# Mutations at the interface between a nanobody and a bacterial copper-binding protein

The target was a bacterial four-helix bundle copper-binding protein, possibly one domain of a larger chain. The site spanned two helical stretches and the loop between them, where acidic side chains lay among valines and small polar residues.

Target sequence: MVDAAGKTFSDEMARCIDECTRTHQVCLTASGHALRHGGAENTAHVIRVLSDCVEICQTAANFMLRGSPNHRQVCSVSARICREVAEECSVFDDEVMRQVVEVTTACAETCEAMAA

Starting nanobody (VHH): QVKLEESGGGSVQAGGSLRLSCAASGHTPGVIIMGWFRQVPGKEREGVARISTTGGTTWYADSVRDRFTISQDNAKNTVYLQMNSLKLEDTAIYYCTLLRNLRNGSKPVERVWGQGTQVTVSS

Backbone model:
């Protein structure tokens, strides 16, 4: 995959873009899952943190794809939100929520590396 | 391999208190949270409380908020659940759990469960 400057993305950045894109999709799916199976205050909070993750991960991927020099700051925020989502969703044991925890944990690691 | 050992369960009258302990042993890098779930026979296991190992932030299910307190030893391999003002509805098997980052792209996390300890609240 070639970046905006016509150079190959580094392996680290390419992985971070892929993980952010995957995490965006998984968290958006999980929001729909929570709406179908929830109905309490905890459900509203979970949907809010998932929505934050949906937005920030797509934004982080976009910044890296455009070659914005501000991608490091966006990735720093993405990592913090991914860590929060993993913790908040750890109290559920269904397959969808286990997937959320897995992808947000992996995404946080790649975003932390990119922000460093 | 990480293993969890629970203690402190038992029987108590409604309104009473119990303190559960859970110690993690073995190689335990990358722990994200430790916490407690409970299960009433015939029902799905539900989360009760968890604590983040890095920030010490806590979460409680609505049904136990203000009655239960989760805490951790500063050494970070043991968590406690102080259960006050116990109700008949708190009767369940309580499972300690831990979630850790494996730093492995194919399997990035592992969840570990204890054997469970019975808590019985009677009138």
């Amino acid at each position: 995959m070639v970046d905006a400057a016509g150079k190959t993305f580094s392996d680290e950045m390419a992985r971070c873009i892929d993980e952010c894109t995957r995490t965006h999709q998984v968290c958006l799916t999980a929001s729909g899952h929570a709406l179908r199976h929830g109905g309490a205050e905890n459900t509203a909070h979970v949907i809010r943190v998932l929505s934050d993750c949906v937005e920030i991960c797509q934004t982080a991927a976009n910044f890296m794809l455009r070659g914005s020099p501000n991608h490091r700051q966006v990735c720093s925020v993405s990592a913090r939100i991914c860590r929060e989502v993993a913790e908040e969703c750890s109290v559920f044991d269904d397959e969808v929520m286990r997937q959320v925890v897995e992808v947000t944990t992996a995404c946080a690691e790649t975003c932390e590396a990119m922000a460093a | 391999q990480v293993k969890l050992e629970e203690s402190g369960g038992g029987s108590v009258q409604a309104g009473g208190s119990l303190r559960l302990s859970c110690a993690a042993s073995g190689h335990t890098p990358g722990v994200i949270i430790m916490g407690w779930f409970r299960q009433v026979p015939g029902k799905e296991r539900e989360g009760v409380a968890r604590i983040s190992t890095t920030g010490g932030t806590t979460w409680y299910a609505d049904s136990v908020r203000d009655r239960f307190t989760i805490s951790q030893d500063n050494a970070k391999n043991t968590v406690y659940l102080q259960m006050n003002s116990l109700k008949l509805e708190d009767t369940a098997i309580y499972y300690c759990t831990l979630l850790r980052n494996l730093r492995n792209g194919s399997k990035p996390v592992e969840r570990v469960w204890g054997q469970g300890t019975q808590v019985t609240v009677s009138s």

Residues are numbered sequentially along each chain, not by an antibody scheme. All structures were computed, and every binding outcome was a prediction drawn from them rather than a measurement.

In the starting design, the binder's CDR1, CDR2 and framework met the target between E87 and D93, while CDR3 lay mainly against target V101, E102, T105 and E109. Each candidate was made from, and compared with, the working design, meaning the best one up to that point.

## I33V+R50W

Binder I33 in CDR1 rested against target E87 and S90. Binder R50 in CDR2 formed a salt bridge with target E88, hydrogen-bonded to the E87 backbone and packed against E87 and V91. With I33V+R50W in place, the binder was predicted to fall far short of the working design. No reliable binding arrangement emerged. Tryptophan cannot supply arginine's charge, a plausible cause, although this candidate did not separate the mutations.

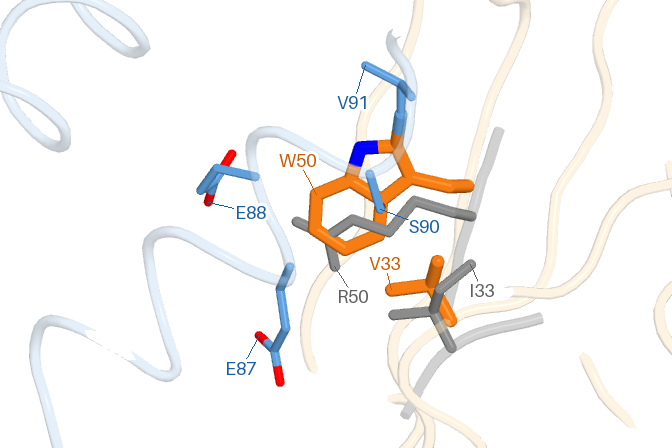
I33V+R50W with target E87, E88, S90 and V91, showing old side chains in gray, new ones in orange and target residues in blue. Each close-up shows one of several predicted models, with close polar atoms joined by dashes; the discussion ignores those that don't recur across predictions.

## I32Q

Binder I32 in CDR1 only grazed target E87 and T105. Put simply, I32Q was predicted to make the binder hold much less tightly. The complex could not be modelled with confidence. Such faint contacts did not explain the loss; the hydrophobic isoleucine may have supported the shape of the binder's own loops.

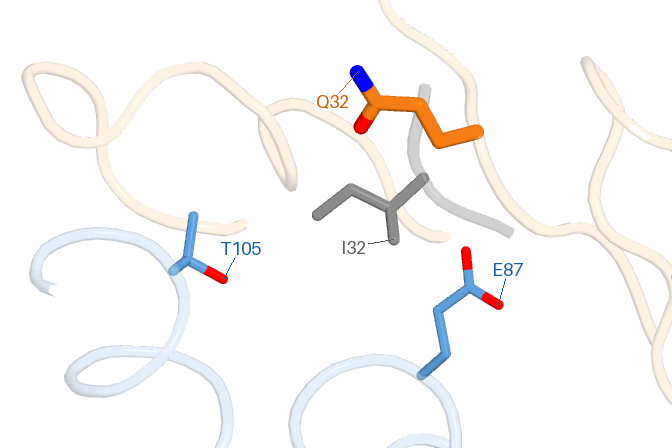
I32Q with target E87 and T105.

## P108L

Binder P108 in CDR3 lay against target E102. In the model, binding moved downward after P108L. The leucine contacted target A106 instead. Proline restricts the backbone, so replacing it may have loosened CDR3 more than the new contact could repay.

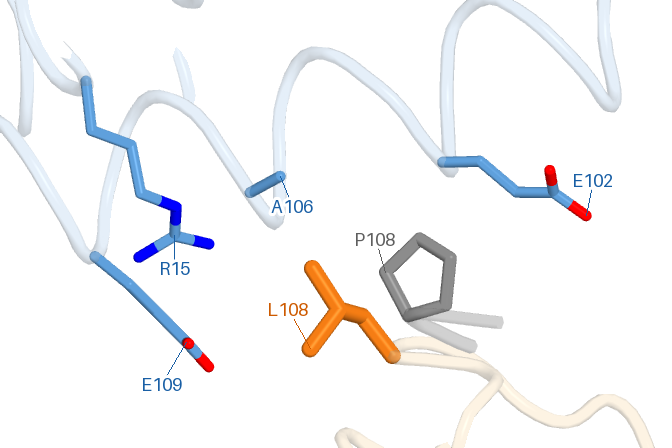
P108L with target R15, E102, A106 and E109.

## T54H

Binder T54 in CDR2 made marginal contact with target E87. Here T54H lowered predicted binding. The histidine found no lasting partner on the target. The contacts offered little explanation, though a bulky ring may have suited this loop less well than threonine.

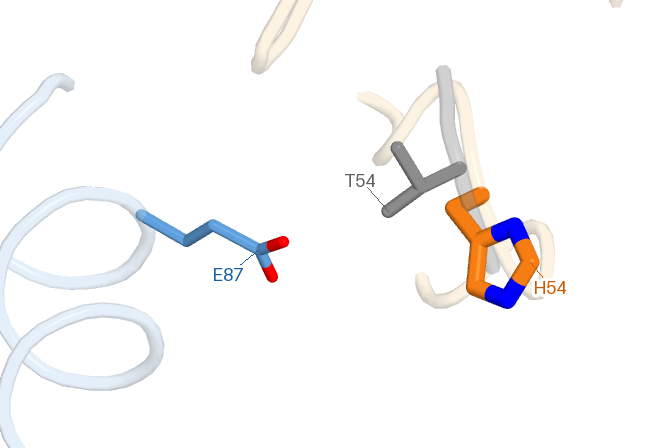
T54H beside target E87.

## R50G

This mutation removed the binder side chain that engaged target E87, E88 and V91. With R50G, the modelled binder underperformed the working design by a wide margin. It could not be placed reliably on the target. Losing the salt bridge, backbone hydrogen bond and packing at once probably removed an anchor of the interface.

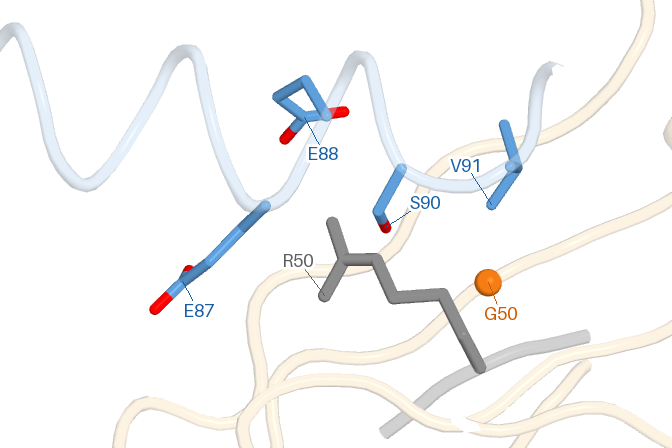
R50G with target E87, E88, S90 and V91.

## V109H

Binder V109 in CDR3 nestled among target V101, E102 and T105. V109H made the binder's predicted grip weaker. The nanobody adopted a different pose, in which the histidine had no stable target contact. A larger, more polar ring probably fitted poorly where the compact valine had met the helix.

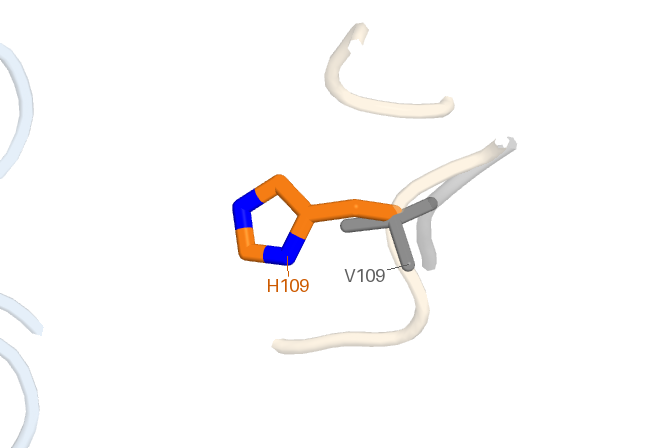
V109H, with the old binder superimposed on the new pose and no target residue near enough to draw.

## N101Q+P108L

In CDR3, binder N101 touched target T105 and hydrogen-bonded to E109, while binder P108 met target E102. Computed binding dropped sharply after N101Q+P108L. No dependable pose was found. Because P108L alone had cost less, the longer glutamine probably added to the damage, perhaps by overreaching the spot that asparagine had filled.

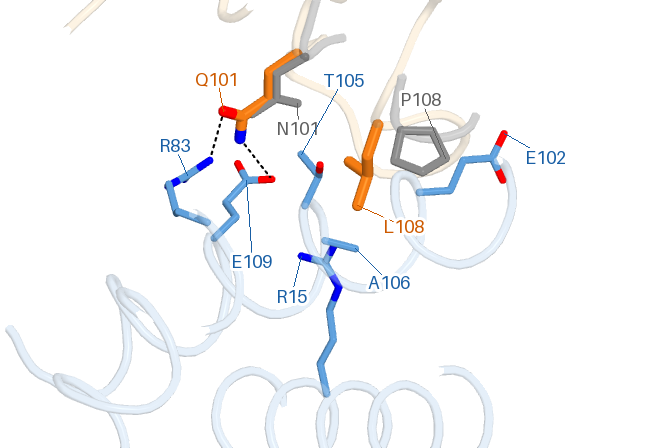
N101Q+P108L with target residues including E102, T105, A106 and E109.

## N101D

Binder N101, next to target T105 and E109, was exchanged for an acid of nearly the same shape. Here N101D raised predicted binding, and the candidate became the working design. The aspartate formed a salt bridge with target R83 and packed against T105 and E109. The backbone of binder R103 also gained a hydrogen bond to target E109. These gains apparently outweighed the like charges now close together: binder D101 with target E109, and binder R103 with target R83.

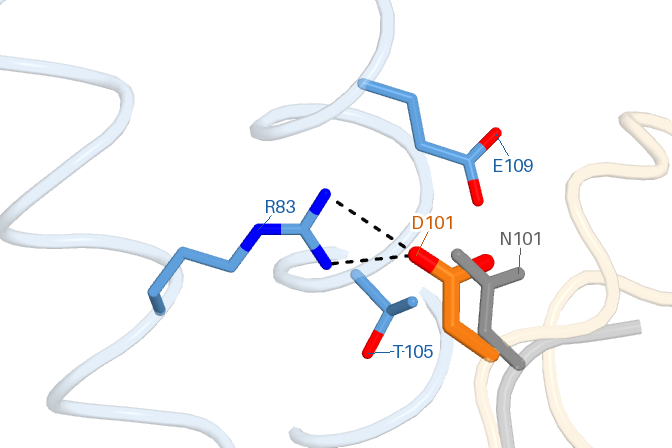
N101D with target R83, T105 and E109.

## D101L

Binder D101 paired with target R83 and lay against T105 and E109. With D101L in place, the binder was expected to bind far more weakly than the working design. The model gave no trustworthy complex. Leucine can form neither a salt bridge nor a side-chain hydrogen bond, which likely made it a poor match for this charged patch.

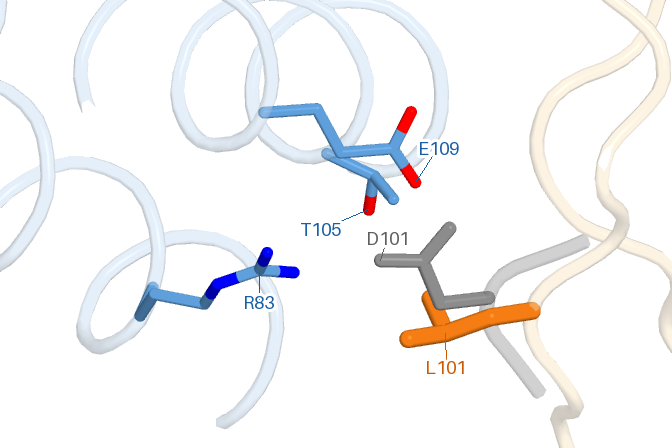
D101L with target R83, T105 and E109.

## R50W

Binder R50 still bridged to target E88, bonded to the E87 backbone and touched V91. In short, R50W left the predicted attachment much weaker. No convincing pose remained. Since both glycine and tryptophan had fared badly as single mutations, the position seemed to need arginine's charge and reach, for which bulk was no substitute.

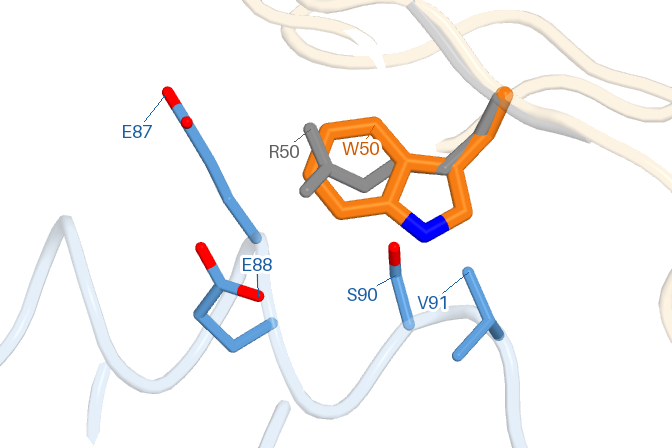
R50W laid onto the earlier design's pose, with target E87, E88, S90 and V91.

## P29D+L99F

Binder P29 in CDR1 had no persistent target contact, whereas L99 in CDR3 sat against target V101. According to the model, binding declined after P29D+L99F. D29 also lacked a steady partner, F99 touched target S90 as well as V101, and binder T57 gained a hydrogen bond to target E87. The added contacts did not account for the decline. Crowding by the aromatic ring or loss of proline's rigidity could each have contributed.

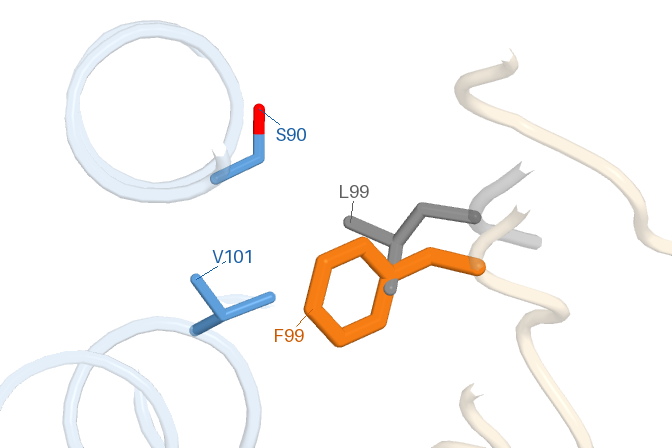
L99F with target S90 and V101.

## I32L+L99D

Binder I32 brushed target E87 and T105, and binder L99 covered target V101. Here I32L+L99D greatly reduced computed binding. In the different pose that resulted, L32 leaned on target E87 and D99 had no consistent contact. Placing a charge against a valine was probably unfavorable, though the altered branching at position 32 may also have mattered.

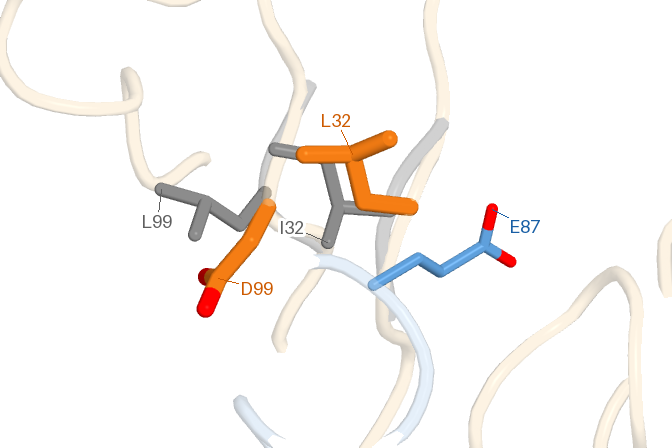
I32L+L99D with target E87, the old binder overlaid on the new pose.

## R103G

Binder R103 in CDR3 packed against target E109 and bonded to it through the backbone, while lying near the like charge of target R83. Carrying R103G, the binder was predicted to trail the working design by a long way. The pose shifted, and the glycine made no sustained contact. Lost side-chain packing and added flexibility may have unsettled the loop, outweighing any relief from repulsion.

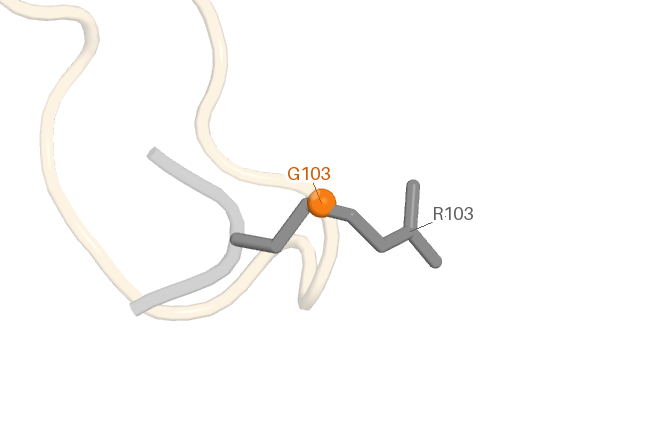
R103G, with the old binder laid onto the new pose and no target residue close enough to show.

## L99V+G105S

In CDR3, binder L99 contacted target V101, and binder G105 just reached target R15. Put simply, L99V+G105S made the modelled binder stick far less tightly. Its placement on the target was uncertain. Valine may have been too short to reach V101, or serine may have disturbed a turn that needed glycine; the effects could not be separated.

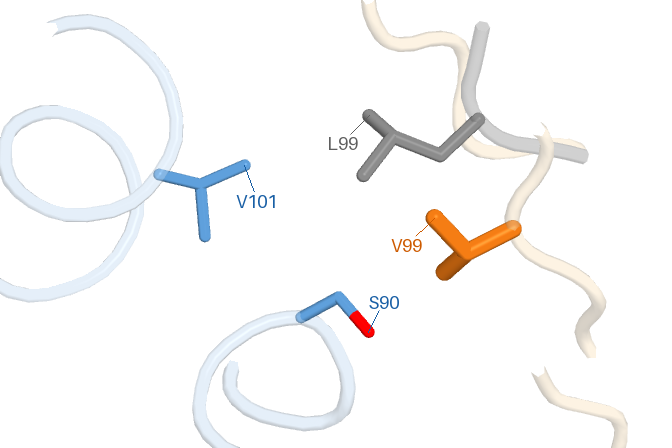
L99V with target S90 and V101.

## D101S+R103E

Binder D101 held the salt bridge to target R83, and both it and binder R103 contacted target E109. Predicted binding moved down after D101S+R103E. S101 hydrogen-bonded to target E109, E103 packed against that same residue, and binder framework F37 gained contact with target F92. The missing salt bridge and the new acid beside E109 were both plausible costs.

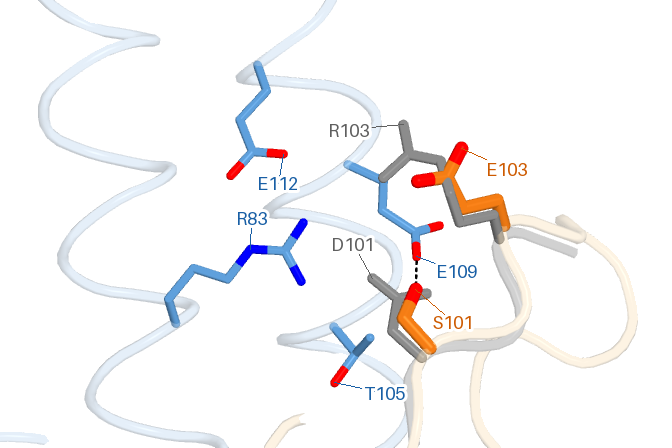
D101S+R103E with target R83, T105, E109 and E112.

## I33V+R103K

Binder I33 touched target E87 and S90, while binder R103 met target E109 through packing and a backbone hydrogen bond. Here I33V+R103K increased predicted binding, and both mutations were carried forward. V33 kept only the E87 contact. K103 remained against target E109 and near R83, but exchanged the backbone bond for a salt bridge with E109. Binder framework R45 also gained a salt bridge with target D93. The new charge pairs probably helped, although neither mutation was tested alone.

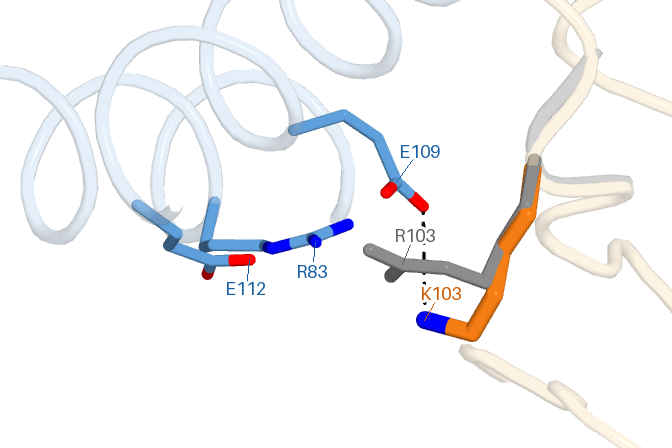
R103K with target R83, E109 and E112.

## I33V+N101D+R103K

The best design overall carried I33V+N101D+R103K. It was predicted to bind far better than the starting nanobody, and its interface was modelled with confidence.

Final sequence: QVKLEESGGGSVQAGGSLRLSCAASGHTPGVIVMGWFRQVPGKEREGVARISTTGGTTWYADSVRDRFTISQDNAKNTVYLQMNSLKLEDTAIYYCTLLRDLKNGSKPVERVWGQGTQVTVSS

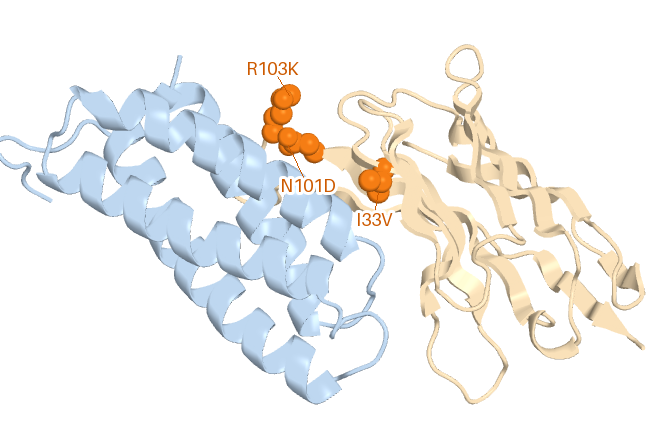
The final complex, with the target in pale blue, the binder in pale orange and the side chains of I33V+N101D+R103K as orange spheres.

## What the predictions favored

The predictions favored charges matched to individual partners on this largely acidic site. These were arginine at binder position 50 for target E88 and the E87 backbone, and a short acid at binder 101 for target R83. Lysine at binder 103, introduced together with V33, paired with target E109, and framework R45 paired with target D93.

Nonpolar side chains were best left as they were at binder L99 against target V101, at binder P108 and V109 along the same helix, and at I32 despite its initially faint contacts. Binder F37 and W59 covered target V91, while binder S52 and R111 hydrogen-bonded to target E87 and S90, respectively, though none of these was varied.

The predictions disfavored replacing binder R50, putting glutamine at 32, leucine at 101 or 108, histidine at 54 or 109, or glycine at 103. Every candidate that altered L99 also lost predicted binding, although each carried a second mutation.